Designing an antibody against a MerR-type domain

The starting design is an antibody Fv, with a heavy chain (HC) and a light chain (LC), set against the helices and loops of an HTH merR-type domain-containing protein from Desulfomonile tiedjei. All structures and binding effects here are computed predictions, not measurements.

Target sequence: MRYYGIDFAAHELGVHPSSLRRWEENGLISPERATMGKTTLRIYDQDTMRVLRRAKRLMDTGMSARDAFAQATKEGQQND

Starting design: VH: QVQLVQSGAEVKKPGSSVKVSCKASGYRFDKYAINWVRQAPGQGLEWMGRVNAQFGITDYAEKFKKRVTITADKSTSTAYMELSSLRSEDTAVYYCARSEGLVRVFDYWGQGTLVTVSS VL: EIVLTQSPDFQSVTPKEKVTITCSANSAVENIYWYQQKPDQSPKLWVHGASTRESGVPSRFSGSGSGTDFTLTINSLEAEDAATYYCHHYKKHIHTFGGGTKVEIK

Numbering is sequential along each chain, and residues without an HC or LC label belong to the target. From CDR-H3, HC Leu102 nestles among target Ile29, Pro31, Thr48, Val51 and Leu52. HC Arg50 and HC Arg104 form salt bridges with target Glu32, while LC Lys91 and LC Lys92 pair with target Glu25.

Problem: Round 1 puts arginine in place of HC Gln54, in CDR-H2. What happens?

Solution: Predicted binding is essentially unchanged, and the starting design remains the current lead. Glutamine hydrogen-bonds to target Tyr3, whereas arginine lies against Met1 and Tyr3 and forms a salt bridge with Asp45. Elsewhere, LC Lys91 loses its bridge to Glu25, which may offset the gain.

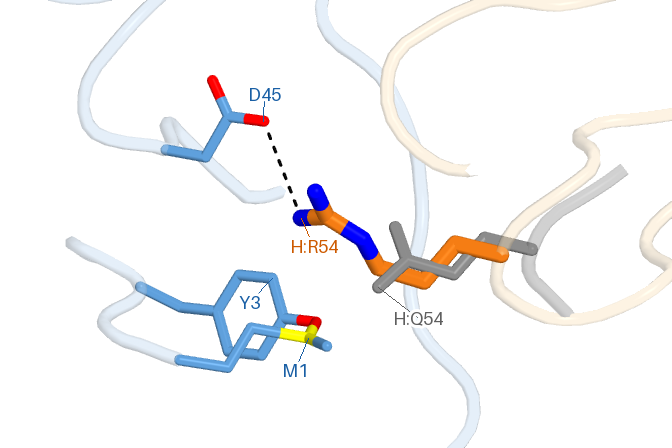
Arginine (orange) in place of HC Gln54 (gray), with target Met1, Tyr3 and Asp45 in blue. In every panel, a dashed line is a polar contact in that particular model; a bond that most other predictions lack is treated as absent in the text.

Problem: How does isoleucine in place of HC Val103, in CDR-H3, fare in round 2?

Solution: It scores about level with the current lead and is set aside. Valine touches target Phe69, and the longer isoleucine also reaches Ile29 and Thr73. The extra contact brings no evident benefit.

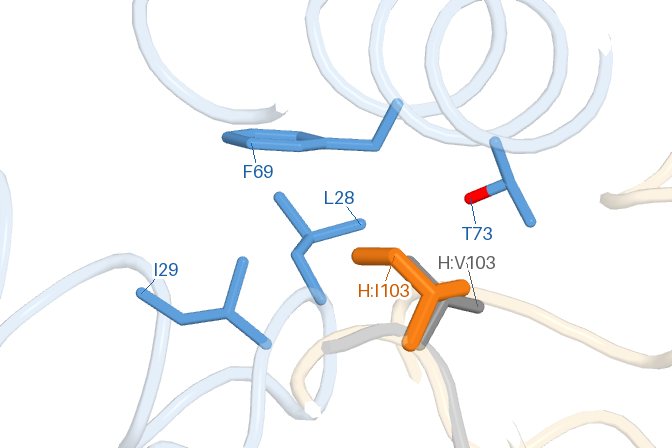
Isoleucine in place of HC Val103, with target Ile29, Phe69 and Thr73.

Problem: Round 3 tries phenylalanine in place of LC Tyr90, in CDR-L3. What follows?

Solution: The substitution is predicted to strengthen binding and is kept. Tyrosine hydrogen-bonds to the backbone of target Leu28 and rests on Ser30. Phenylalanine gives up that bond but lies along Gly27, Leu28, Ile29 and Ser30. Without the hydroxyl, the ring may settle more snugly against this loop.

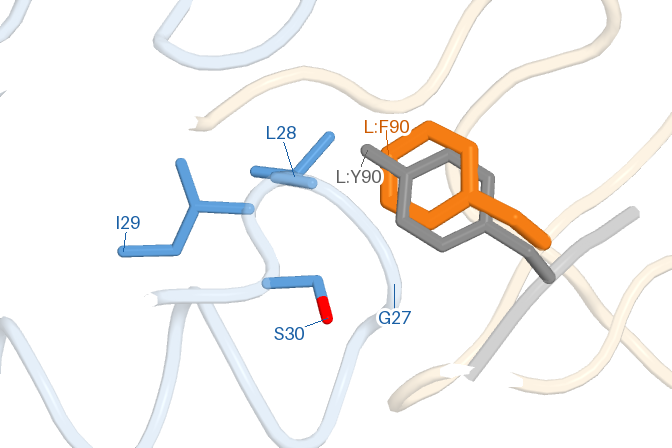
Phenylalanine in place of LC Tyr90, with target Gly27 through Ser30.

Problem: What does valine in place of HC Gly101, in CDR-H3, do in round 4?

Solution: Predicted affinity is about the same, so glycine stays. It only grazes target Ser30, Glu32 and Thr48, while valine presses against Glu32. HC Lys31 loses a salt bridge to Asp45 and HC Asn52 a hydrogen bond to the Arg33 backbone, so gains and losses may cancel.

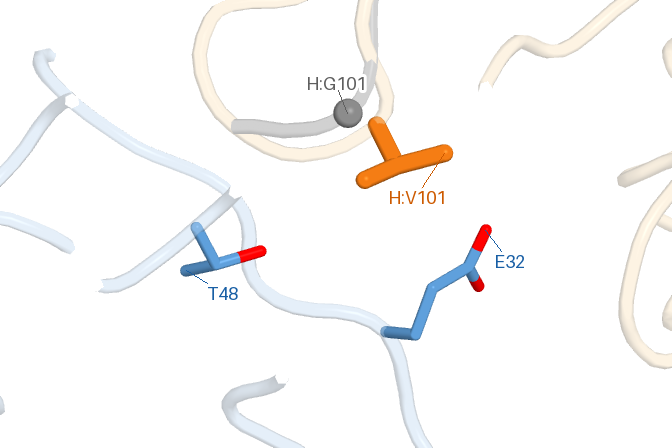
Valine in place of HC Gly101, with target Glu32 and Thr48.

Problem: Round 5 puts glutamate in place of LC Lys92, in CDR-L3. How does it compare?

Solution: It is predicted to bind worse and is dropped. In the current lead, lysine forms salt bridges with target Glu24 and Glu25, despite lying near the positive Arg42. Glutamate loses these and hardly meets the target, probably because the acidic patch repels it.

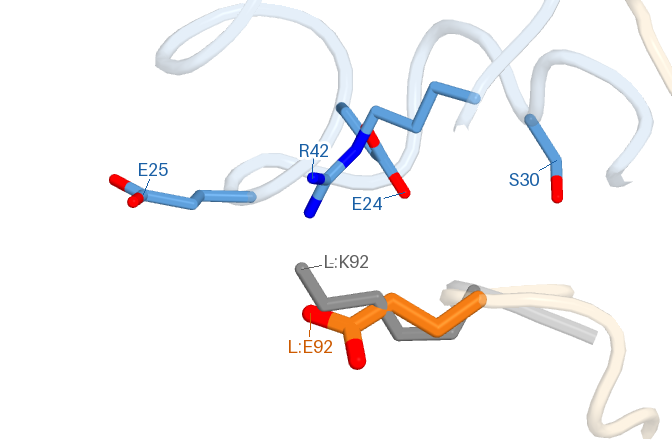
Glutamate in place of LC Lys92, with target Glu24, Glu25 and Arg42.

Problem: With LC Phe90 present, what does arginine in place of HC Gln54 do in round 6?

Solution: Predicted binding is effectively unchanged, and the current lead stands. Glutamine has no stable target contact here, while arginine touches Met1 and pairs with Asp45. That salt bridge may only just repay the cost of drawing the charges out of water.

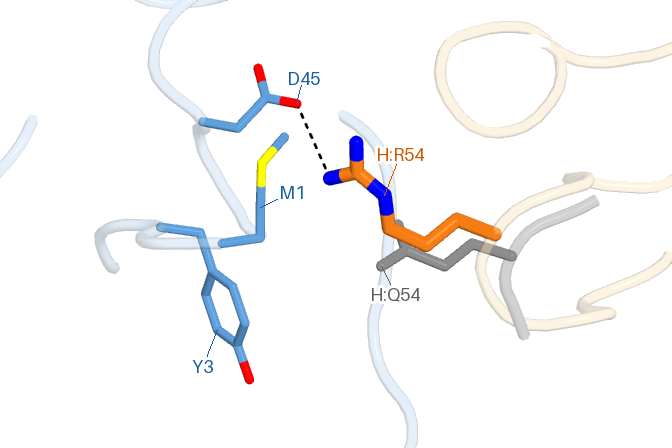
Arginine in place of HC Gln54, with target Met1, Tyr3 and Asp45.

Problem: Round 7 brings valine in place of LC Asn31, in CDR-L1. What is the effect?

Solution: Predicted affinity is higher, and this becomes the current lead. Asparagine leans on target Arg66, and valine keeps that contact while adding Leu28. A small nonpolar side chain plausibly suits the leucine and the hydrocarbon stem of the arginine better than an amide does.

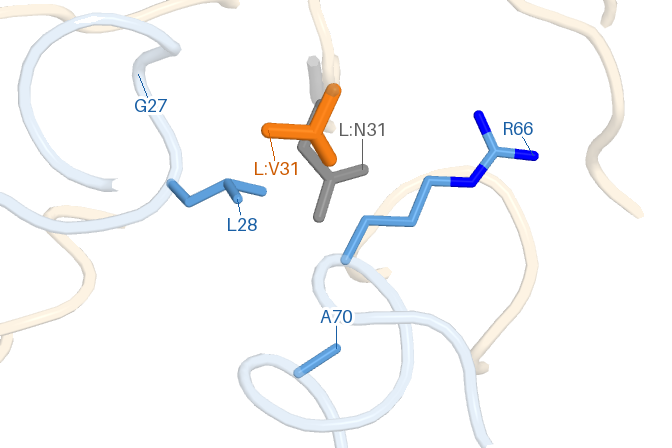
Valine in place of LC Asn31, with target Leu28 and Arg66.

Problem: Round 8 combines valine in place of HC Phe55, in CDR-H2, with glycine in place of LC Thr52, in CDR-L2. How does the pair fare?

Solution: It scores below the current lead and is discarded. Phenylalanine rests against target Tyr3 and Ala34, whereas valine merely brushes Tyr3 and Arg33. LC position 52 has only glancing contact before and after. Losing the ring is a plausible cause, but the two substitutions are not tested separately.

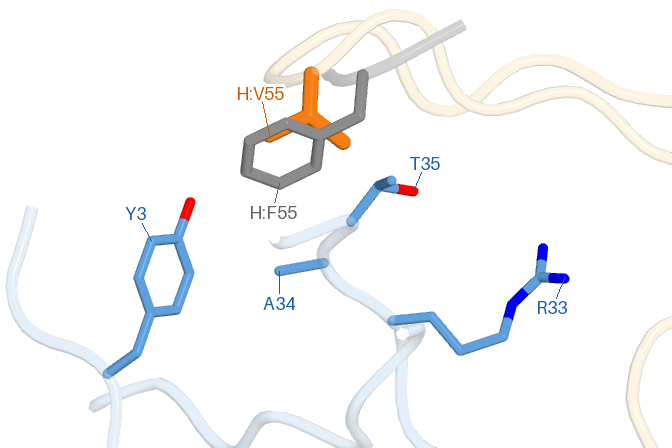
Valine in place of HC Phe55, with target Tyr3, Arg33 and Ala34.

Problem: With LC Val31 also present, what does arginine in place of HC Gln54 do in round 9?

Solution: Predicted binding is improved, and the arginine is carried forward. Glutamine's hydrogen bond to target Tyr3 gives way to salt bridges with both Asp45 and Asp47. HC Arg28 also pairs with Asp47, while HC Lys31 loses its bridge there. In the earlier rounds Asp45 is the new arginine's only acidic partner, so reaching Asp47 may make the difference. The contacts do not explain why it does so only now.

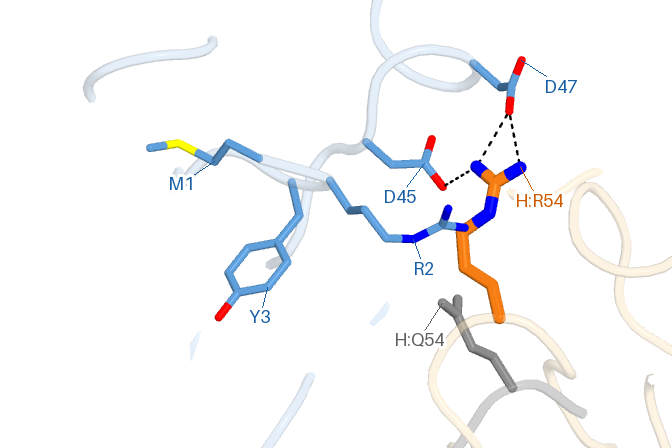
Arginine in place of HC Gln54, with target Tyr3, Asp45 and Asp47.

Problem: What comes of alanine in place of LC Phe90 in round 10?

Solution: The substitution is predicted to weaken binding, so phenylalanine stays. The ring covers target Leu28, Ile29 and Ser30, while alanine scarcely reaches Gly27. HC Arg104 also loses hydrogen bonds to Ser30 and the Pro31 backbone. Together with round 3, this suggests that the ring matters and the hydroxyl is dispensable.

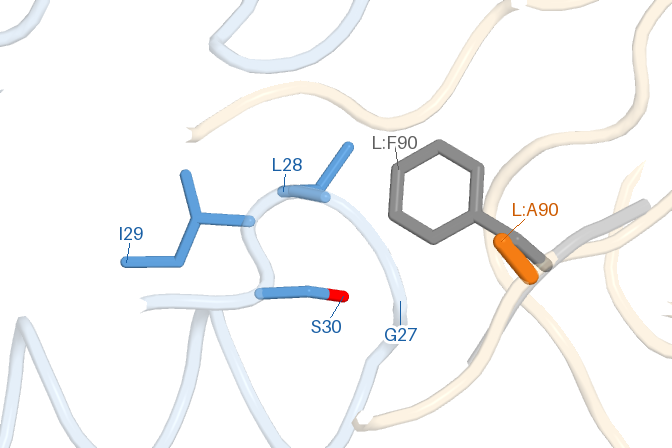
Alanine in place of LC Phe90, with target Gly27 through Ser30.

Problem: Round 11 puts phenylalanine in place of HC Leu102 and serine in place of HC Arg104, both in CDR-H3. What results?

Solution: Predicted affinity is far lower, and neither is kept. Phenylalanine retains leucine's nonpolar contacts and backbone hydrogen bond with target Ser30, and adds Tyr44. Serine forfeits arginine's salt bridge with Glu32 and its hydrogen bonds to Ser30 and the Pro31 backbone. That loss seems the likelier cause, though crowding by the larger ring cannot be excluded.

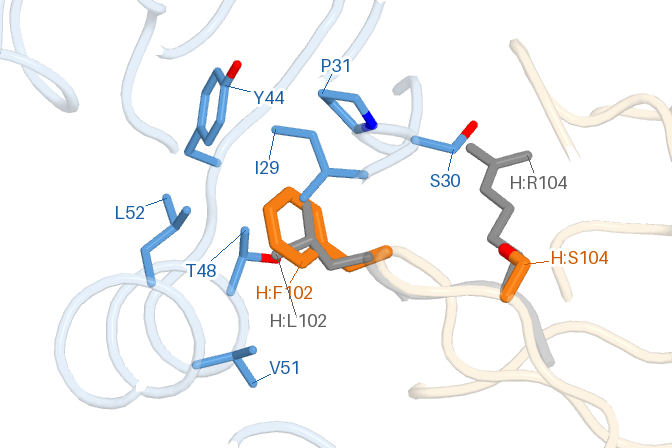
Phenylalanine in place of HC Leu102 and serine in place of HC Arg104, with target Ile29, Ser30, Pro31 and Tyr44.

Problem: How does asparagine in place of HC Phe55 fare in round 12?

Solution: Predicted binding is reduced, and the current lead stands. Phenylalanine now lies against target Ile43 and Asp45, and asparagine trades this for a hydrogen bond to the Arg33 backbone. A small polar group apparently cannot replace the ring's broad surface, which is consistent with round 8.

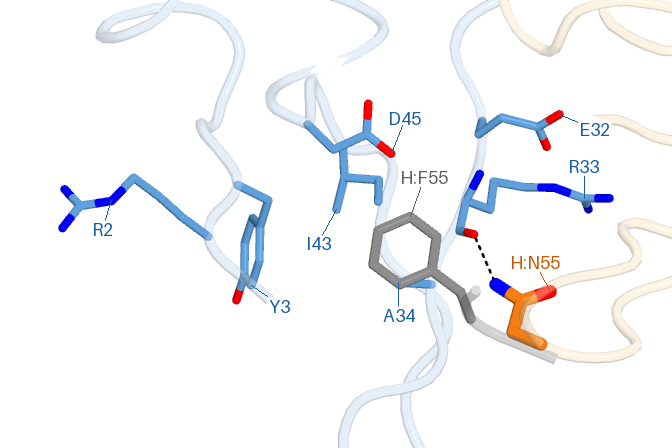
Asparagine in place of HC Phe55, with target Arg33, Ile43 and Asp45.

Problem: Round 13 tries phenylalanine in place of LC Ser51, in CDR-L2. What happens?

Solution: It scores on a par with the current lead and is not adopted. Serine only skims target Asp67, and phenylalanine finds no lasting partner. Added bulk seems to offer little at this edge of the interface.

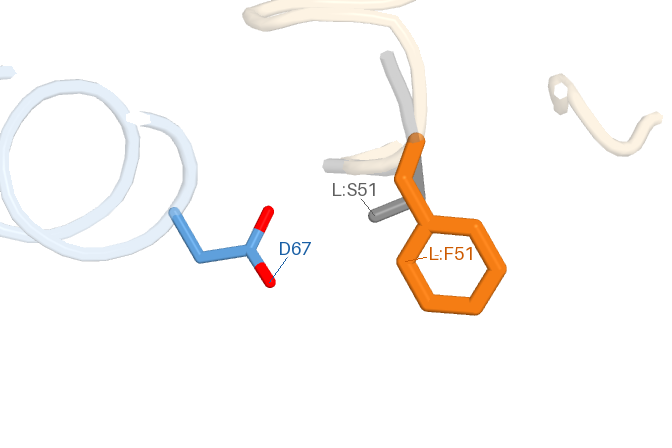
Phenylalanine in place of LC Ser51, with target Asp67.

Problem: What does arginine in place of HC Tyr32, in CDR-H1, do in round 14?

Solution: Predicted affinity hardly moves, so tyrosine stays. A hydrogen bond to target Asp80 becomes a salt bridge. Asp80 ends the target chain and may be too mobile or exposed for the exchange to matter.

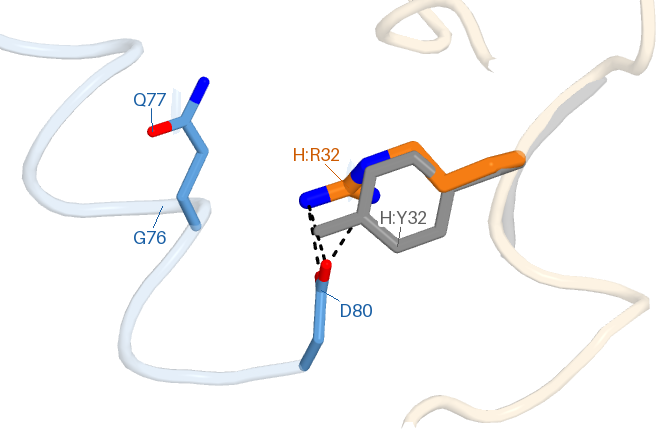
Arginine in place of HC Tyr32, with target Gln77 and Asp80.

Problem: Round 15 combines tyrosine in place of HC Phe55 with proline in place of HC Gly101. How does the pair compare?

Solution: It is predicted to bind better, and both are kept. Tyrosine preserves the ring's contact with target Ile43 and adds a hydrogen bond to Asp45. Proline rests against Glu32, which glycine only grazes, and may stiffen CDR-H3. Valine makes that contact in round 4 without benefit, so the contact alone is an unlikely explanation. Neither substitution is tried alone, and the credit cannot be divided.

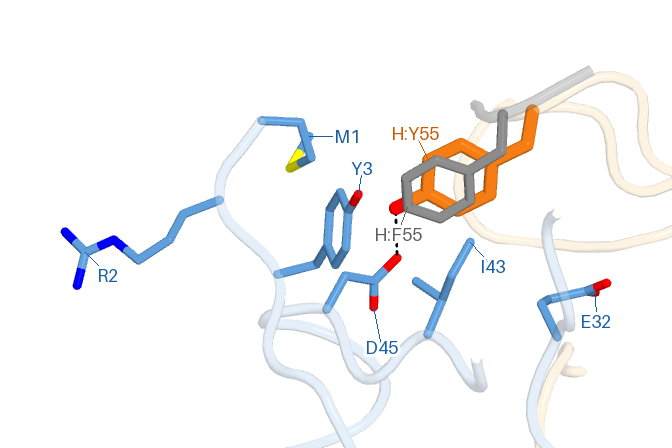
Tyrosine in place of HC Phe55, with target Ile43 and Asp45.

The round 15 design is the best overall and is predicted to bind far better than the start. It carries HC Arg54, HC Tyr55, HC Pro101, LC Val31 and LC Phe90, and its interface is modelled with confidence.

Final design: VH: QVQLVQSGAEVKKPGSSVKVSCKASGYRFDKYAINWVRQAPGQGLEWMGRVNARYGITDYAEKFKKRVTITADKSTSTAYMELSSLRSEDTAVYYCARSEPLVRVFDYWGQGTLVTVSS VL: EIVLTQSPDFQSVTPKEKVTITCSANSAVEVIYWYQQKPDQSPKLWVHGASTRESGVPSRFSGSGSGTDFTLTINSLEAEDAATYYCHHFKKHIHTFGGGTKVEIK

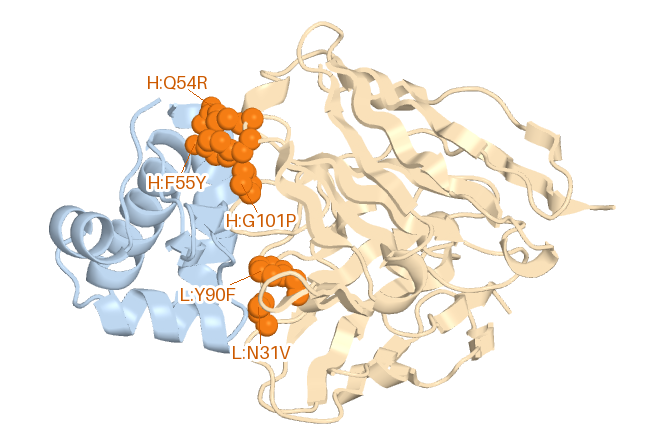
The whole final complex, with the target pale blue, the binder pale orange and the side chains that differ from the start as orange spheres.

The predictions favor a binder that covers the target loop from Gly27 to Glu32. That means a plain aromatic ring at LC 90, a small nonpolar side chain at LC 31, and HC Leu102 in the nonpolar pocket, with HC Arg104 holding the loop's backbone and Glu32. Around this core they favor positive charge facing acidic patches: lysine at LC 92 near target Glu24 and Glu25, and arginine at HC 54 when it reaches both target Asp45 and Asp47. HC 55 does best with an aromatic ring, with tyrosine favored in combination with HC Pro101.

The predictions argue against shrinking the rings at LC 90 or HC 55, placing an acid at LC 92, or exchanging HC Leu102 and HC Arg104 together for phenylalanine and serine. Extra bulk at HC 103 or LC 51, or positive charge at HC 32, brings no predicted gain.